Engineer: The target is a helix-turn-helix domain-containing protein from Mycobacteriaceae, possibly just one domain of it, and the binder is a nanobody.

Target sequence: MTERHGCNSPDDSDLLTVQEAATTLRVTDRTVQRYIQQGHLKGVRLPGGRLLRVRRADVEALAKAVAL

Starting nanobody: QVQLVESGGGLVQAGDSLRLSCAASGLTSSILAMGWFRQAPGREREFVASISWISGITYGTDSVKGRFAISRDNAKNTMYLQMNSLKPEDTAVYYCAATAMTPGGEFKRYWGQGTQVTVSS

Predicted starting complex, target first:
Amino acid sequence: MTERHGCNSPDDSDLLTVQEAATTLRVTDRTVQRYIQQGHLKGVRLPGGRLLRVRRADVEALAKAVAL
Amino acid sequence: QVQLVESGGGLVQAGDSLRLSCAASGLTSSILAMGWFRQAPGREREFVASISWISGITYGTDSVKGRFAISRDNAKNTMYLQMNSLKPEDTAVYYCAATAMTPGGEFKRYWGQGTQVTVSS
């Protein structure tokens, strides 16, 4: 049984690129983008608005959720 | 916010096949994965197989490898377990499970009621 707990913001390794998230989840970059599009993973845009990141903690929680 | 209903269980002989279905309803757009667990009398519930809803990646326990296949029909929000070459050891109540994201951003697991599979010698 998997339960997501409250967020803490650890230091400097908190944001991942789409490619890094895809590697962690063992899926394609496109699948990560679909997770973001469908609201399963929250996308974070850096200043300038075109660079997309995701939080490491959210990726790890998603990995546990999909593994049942 | 997700309801799961299993069907397709029954009594069969060793070597037969069965196909289990699990229909999901409710907030189905939030489903991240679905899978099957089973529980035999006097034993703990054990994982059988699962499918990641977005990626389609499947997982399965070693004892059913090559005999059971999991699949899904996106249009019907339904997952299937094709069980071939059934053995008496496969006798159990089979439970559908799903993990879904709540509106608050948390992941929760949901369970069906279970369907009995009995394999006689």
């Amino acid at each position: 049984m998997t339960e997501r707990h409250g967020c803490n913001s650890p230091d400097d390794s908190d944001l991942l690129t789409v490619q890094e998230a895809a590697t962690t989840l063992r899926v394609t970059d496109r699948t990560v983008q679909r997770y973001i599009q469908q609201g399963h993973l929250k996308g974070v845009r850096l200043p300038g608005g075109r660079l997309l990141r995701v939080r490491r903690a959210d990726v790890e929680a998603l990995a546990k959720a999909v593994a049942l | 916010q997700v309801q799961l209903v299993e069907s397709g269980g029954g009594l069969v002989q060793a070597g037969d096949s069965l196909r289990l279905s699990c229909a999901a309803s409710g907030l189905t757009s939030s489903i991240l994965a679905m899978g099957w667990f089973r529980q035999a009398p006097g034993r703990e519930r054990e994982f059988v197989a699962s499918i990641s809803w977005i990626s389609g990646i499947t997982y399965g326990t070693d004892s059913v490898k090559g005999r059971f296949a999991i699949s899904r029909d996106n249009a019907k929000n339904t997952m299937y377990l094709q069980m071939n070459s059934l053995k008496p050891e496969d006798t159990a109540v089979y439970y559908c499970a799903a993990t879904a994201m709540t509106p608050g951003g948390e992941f929760k697991r949901y369970w069906g009621q279970g369907t009995q599979v009995t394999v006689s010698s």

Where is the site?

Analyst: It spans the target's helical residues T31, R34, Y35, Q38, A61, L62, A65 and V66, and its loop residues R26, V27, G39, H40 and L68, the last in this sequence. Numbering runs sequentially along each chain, with no antibody scheme. All structures and binding effects here are computed, and none has been tested experimentally. Each candidate is built from and compared with the parent, the best design so far.

Engineer: Are S30D and L32A, both in the nanobody's CDR1, predicted to compromise binding?

Analyst: Yes, severely, leaving no reliable bound structure. In the parent, L32 rests against the target's H40 and L62, while S30 only grazes H40. Alanine probably gives up useful hydrophobic contact, though the new charge at 30 could also contribute.

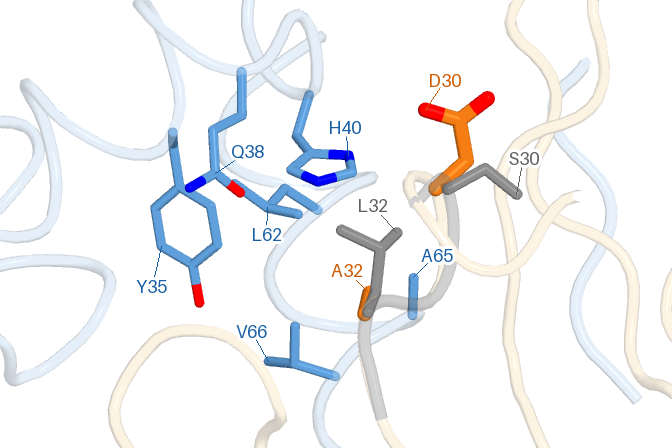
S30D and L32A overlaid on the parent's pose near the target's H40 and L62, with old side chains gray, new ones orange and target residues blue. Here and below, any dashes link polar atoms that lie close in one sampled model; the description keeps to bonds found in a majority of the models.

Engineer: Is M101R in CDR3 a predicted improvement or a regression?

Analyst: An improvement. Methionine lies against the target's H40. Arginine keeps that contact and adds a hydrogen bond to the backbone of the target's G39. A long side chain with a hydrogen-bond donor at its tip seems to suit this loop. This candidate becomes the parent.

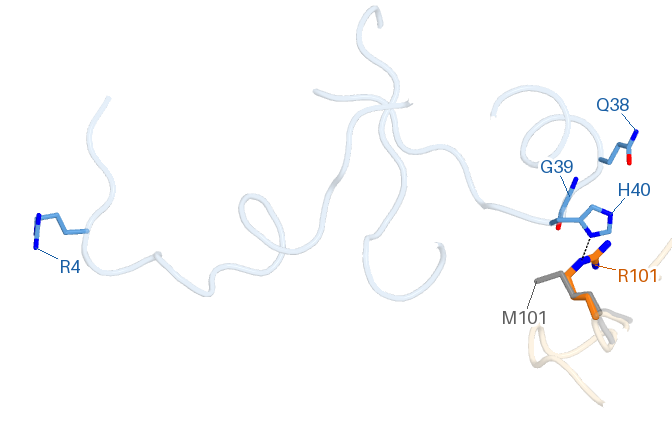
M101R beside the target's Q38, G39 and H40.

Engineer: Is R109P, also in CDR3, worth synthesizing, judging by its predicted affinity?

Analyst: No, it is expected to bind far worse, and its placement becomes uncertain. R109 hydrogen-bonds to the backbone of the target's L68. Proline has no donor to offer and also constrains the nanobody's backbone, so either effect could be responsible.

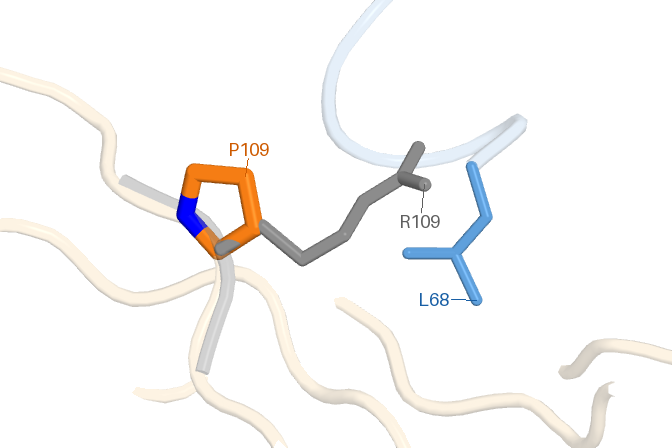
R109P superimposed on the parent's pose at the target's L68.

Engineer: Do R101F and F107Y in CDR3 enhance modeled binding?

Analyst: No, it is greatly diminished, with no dependable docking. Phenylalanine cannot make R101's hydrogen bond to the target's G39. Tyrosine adds a hydroxyl where F107 meets the target's nonpolar A61, L62 and A65. Both are plausible costs, and this pair cannot separate them.

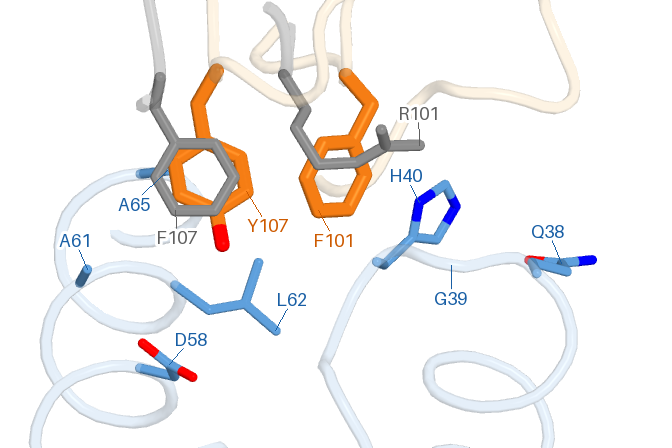
R101F and F107Y with the target's G39, H40, A61, L62 and A65.

Engineer: Is G35R, at the end of CDR1, expected to compromise binding?

Analyst: Yes, heavily, and the complex can no longer be placed with confidence. The nanobody's G35 only brushes the target's L68. Glycine has no side chain, so its value may be the room it leaves, which arginine would fill.

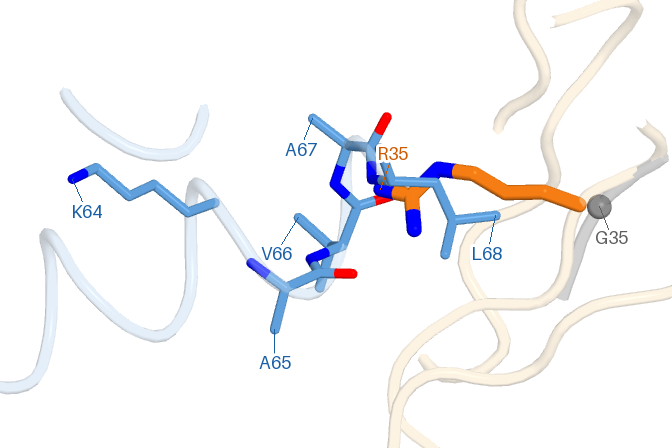
G35R overlaid on the parent's pose near the target's V66, A67 and L68.

Engineer: Does S52I in CDR2 come out as an improvement or a regression?

Analyst: A predicted regression. Serine hydrogen-bonds to the target's Y35, whereas isoleucine hardly reaches it. The nanobody's R101 also shifts its hydrogen bond from the backbone of the target's G39 to that of H40. I infer that Y35 prefers a polar partner here to added hydrophobic bulk.

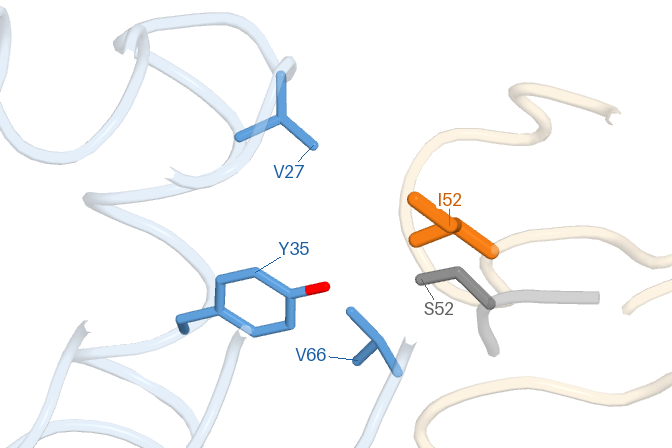
S52I among the target's V27, Y35 and V66.

Engineer: Would S55I, further along CDR2, be worth making?

Analyst: No, binding is predicted to be much worse, with no trustworthy arrangement. S55 skims the target's V27 and T31, contacts too light to explain such a loss. A branched side chain might crowd that surface or disturb the CDR2 loop.

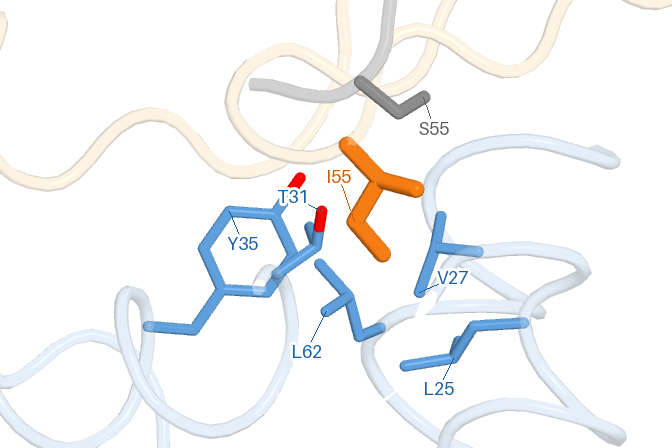
S55I near the target's V27, T31 and Y35.

Engineer: Is computed binding enhanced by A33M in CDR1?

Analyst: No, it falls sharply, and no convincing complex emerges. A33 nestles against the target's V66 and L68. Methionine is hydrophobic too, but much longer, which suggests that the space fits little more than a methyl group.

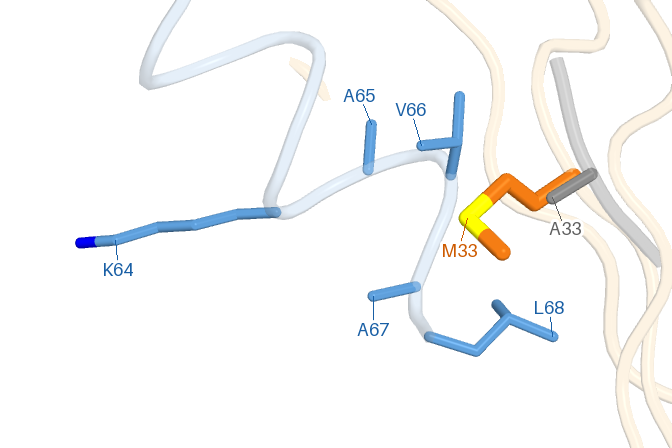
A33M superimposed on the parent's pose beside the target's V66 and L68.

Engineer: Do T99S and R109K in CDR3 compromise predicted binding?

Analyst: No, they improve it. Like threonine, S99 lies against the target's A65 and hydrogen-bonds to its backbone. K109 keeps the hydrogen bond to the backbone of the target's L68 and rests along that residue, while the nanobody's S50 loses its contact there. Slimmer side chains with the same bonding ability may fit better, but the contacts don't clearly explain the gain, and neither mutation can be credited alone. Both carry forward into the new parent.

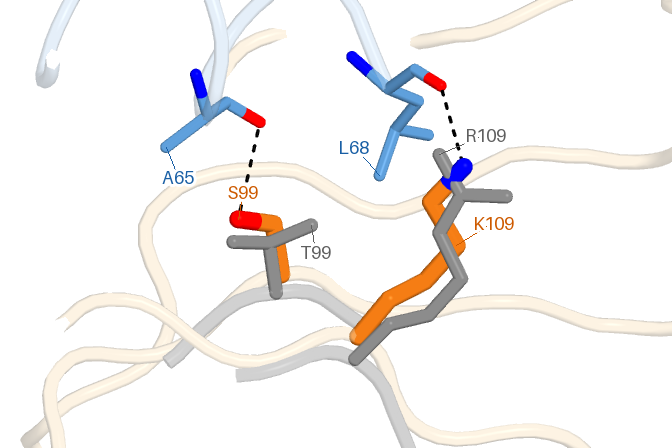
T99S and R109K with the target's A65 and L68.

Engineer: Is M34Q in CDR1 with R101Y a modeled improvement or a regression?

Analyst: A large regression, with the binding mode unresolved. In this parent, R101 touches the target's G39 and hydrogen-bonds to its backbone, which a rigid ring may not manage. M34 scarcely meets the target's L68, but it usually points into a nanobody's core, where polar glutamine could unsettle the fold. Either could explain the loss.

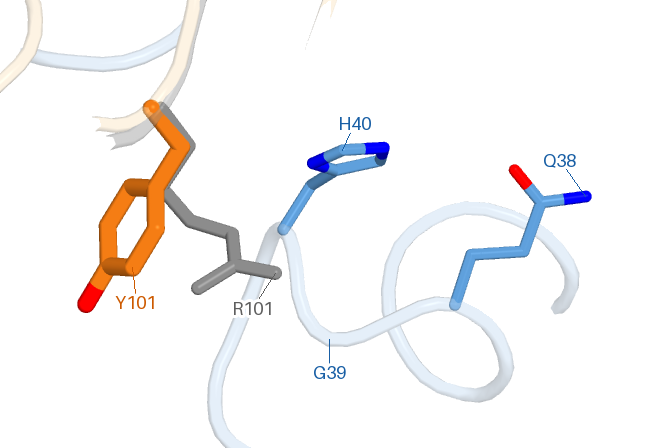
R101Y overlaid on the parent's pose near the target's Q38, G39 and H40.

Engineer: Is K109F worth synthesizing?

Analyst: No, it is predicted to bind far worse, and its position on the target is unclear. Lysine both lies along the target's L68 and hydrogen-bonds to its backbone. Phenylalanine could offer only the nonpolar contact. Since proline also fares badly, this position appears to need a donor, probably a positively charged one.

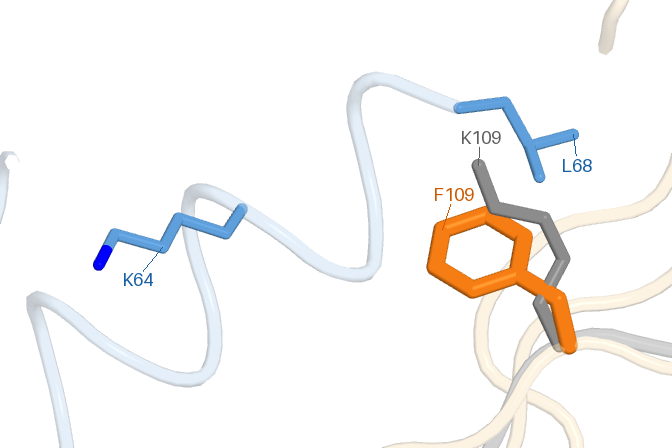
K109F beside the target's K64 and L68.

Engineer: Does A98P, at the base of CDR3, enhance predicted binding?

Analyst: No, it drops steeply, without a credible docked structure. A98 has only marginal contact with the target's L68, so lost contact explains little. Proline may distort the strand that positions the nanobody's neighboring S99.

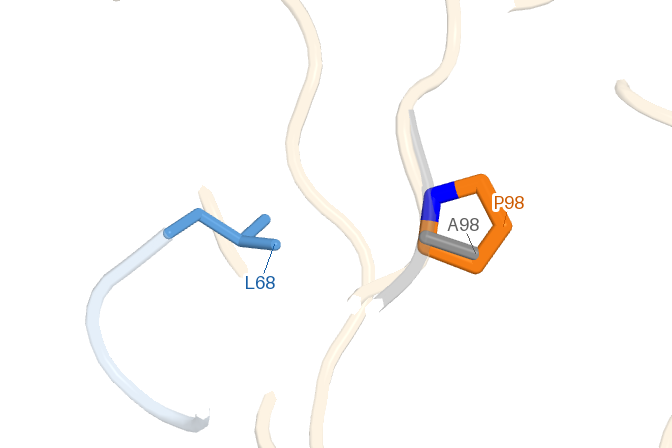
A98P superimposed on the parent's pose near the target's L68.

Engineer: Are G35S and S55N expected to compromise binding?

Analyst: Yes, badly, leaving the complex poorly defined. The nanobody's G35 sits at the fringe of the target's L68, and S55 at the fringe of its V27 and T31. Both mutations add bulk, as the earlier ones at these positions do. Crowding is a reasonable guess, though I can't say at which position.

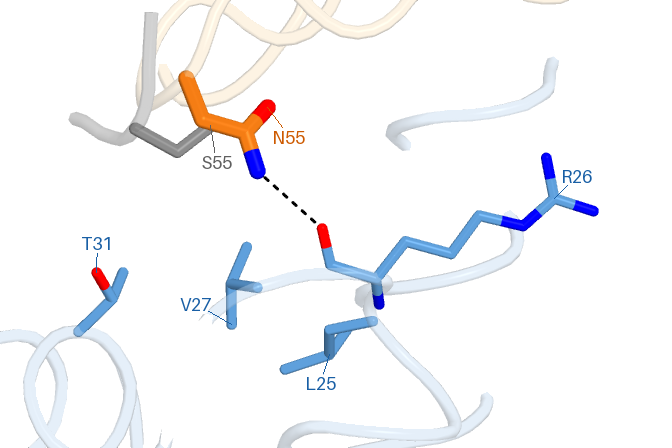
S55N near the target's R26, V27 and T31.

Engineer: Do A97T and K109E in CDR3 amount to an improvement or a regression?

Analyst: A major predicted regression, with no reliable orientation. A97 only grazes the target's L68, while K109 donates a hydrogen bond to its backbone. Glutamate cannot do that, and could be repelled by the terminal carboxylate if the chain ends there. That fits the other results at 109, although A97T may share the blame.

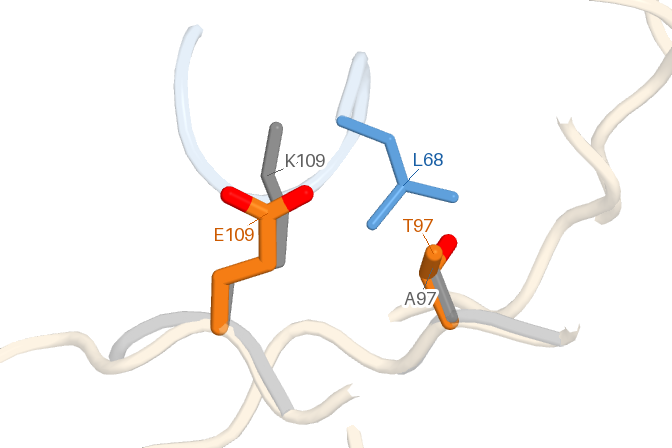
A97T and K109E overlaid on the parent's pose at the target's L68.

Engineer: Is the CDR1 pair L32F and A33G worth making?

Analyst: No, expected binding is far worse, and the fit cannot be pinned down. In this parent, L32 sits among the target's Y35, H40 and L62, and A33 against its V66 and L68. Phenylalanine may be the wrong shape for the first space, while glycine removes the methyl from the second. Their separate effects are unknown.

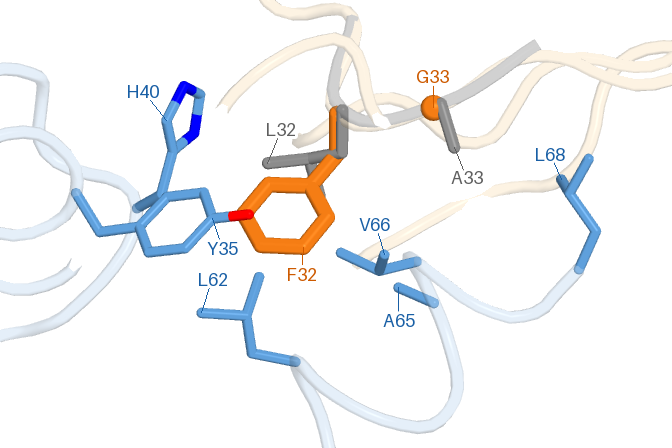
L32F and A33G superimposed on the parent's pose among the target's Y35, H40, L62, V66 and L68.

Engineer: Is modeled binding enhanced by S52D in CDR2?

Analyst: Yes, greatly. In the current parent, S52 has only faint contact with the target's Y35 and V66. Aspartate presses against Y35 and hydrogen-bonds to it, and a carboxylate is a good acceptor for a tyrosine hydroxyl. CDR1 gains too: the backbone of I31 hydrogen-bonds to the target's H40, and L32 extends its contact to the target's A65 and V66. Securing Y35 may help seat both loops. This candidate becomes the parent.

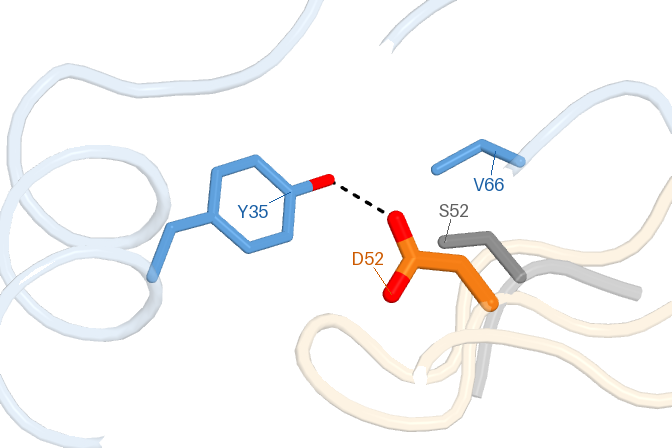
S52D beside the target's Y35 and V66.

Engineer: Do L32S and S55Q compromise predicted binding?

Analyst: Yes, drastically, and no well-defined complex remains. L32 now lies among the target's Y35, H40, L62, A65 and V66, a largely hydrophobic patch that serine would cover poorly. S55 now rests on the target's T31, where glutamine may be too long. Either change could be costly.

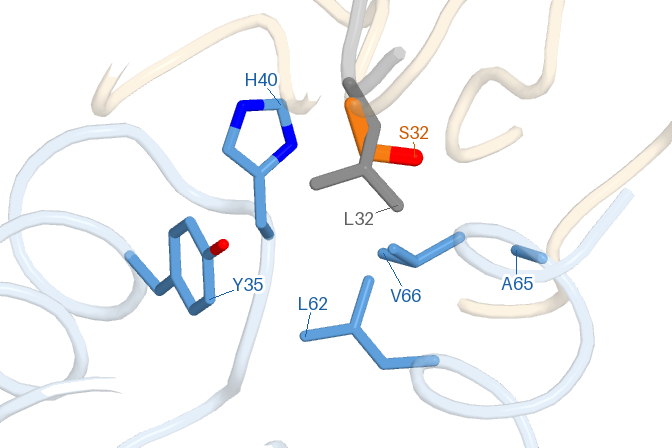
L32S with the target's Y35, H40, L62, A65 and V66.

Engineer: Is L32P with I54K in CDR2 an improvement or a regression?

Analyst: A large regression in the prediction, again without a dependable placement. Proline would shorten L32's reach into that patch and could bend CDR1. I54 lies against the target's R34, Y35 and H40, and its backbone hydrogen-bonds to R34. Lysine would bring a positive charge close to that arginine. The two effects can't be disentangled.

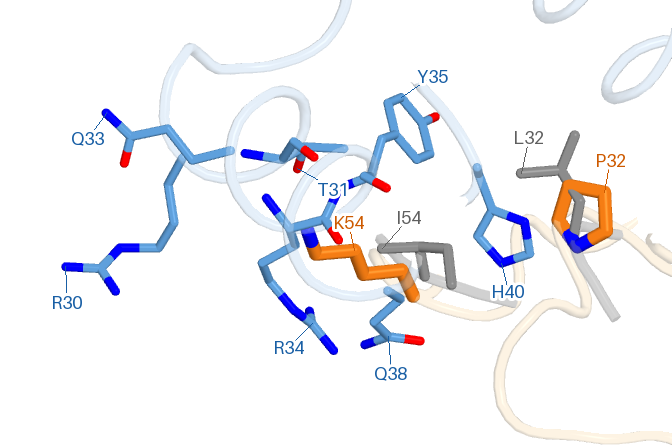
L32P and I54K overlaid on the parent's pose near the target's R34, Y35 and H40.

Engineer: Which design is best overall?

Analyst: The one carrying S52D, T99S, M101R and R109K. It is predicted to bind far better than the start, and its interface is modeled with confidence.

Final nanobody: QVQLVESGGGLVQAGDSLRLSCAASGLTSSILAMGWFRQAPGREREFVASIDWISGITYGTDSVKGRFAISRDNAKNTMYLQMNSLKPEDTAVYYCAASARTPGGEFKKYWGQGTQVTVSS

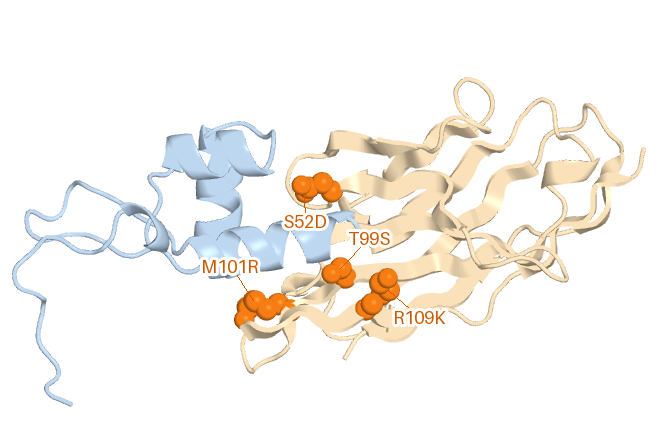
The whole final complex, with the target pale blue, the nanobody pale orange and the side chains that differ from the start as orange spheres.

Engineer: So what does this target want from a binder?

Analyst: The predictions favor a close-fitting hydrophobic center surrounded by hydrogen bonds. The nanobody's L32 and F107 cover the patch around the target's H40, L62 and A65. Its I54 lies against the target's R34 and Y35, its small A33 fits against V66 and L68, and its framework F37 also meets L68. Mutations at 32, 54 and 107 appear only in pairs, so their individual importance is less certain.

Around that center, the predictions favor an acceptor, aspartate, at nanobody position 52 for the target's Y35. They also favor donors aimed at the target's backbone: arginine at 101 for G39, serine at 99 for A65, and lysine at 109 for L68, the last two supported as a pair.

They argue against extra bulk at nanobody positions 33, 35 and 55, proline at 98 or 109, and nonpolar replacements at 52 or 109. Aromatics at 101 and a negative charge at 109 also look unfavorable, though only alongside other mutations. Even where a residue hardly touches the target, the predictions favor keeping it small if it starts small.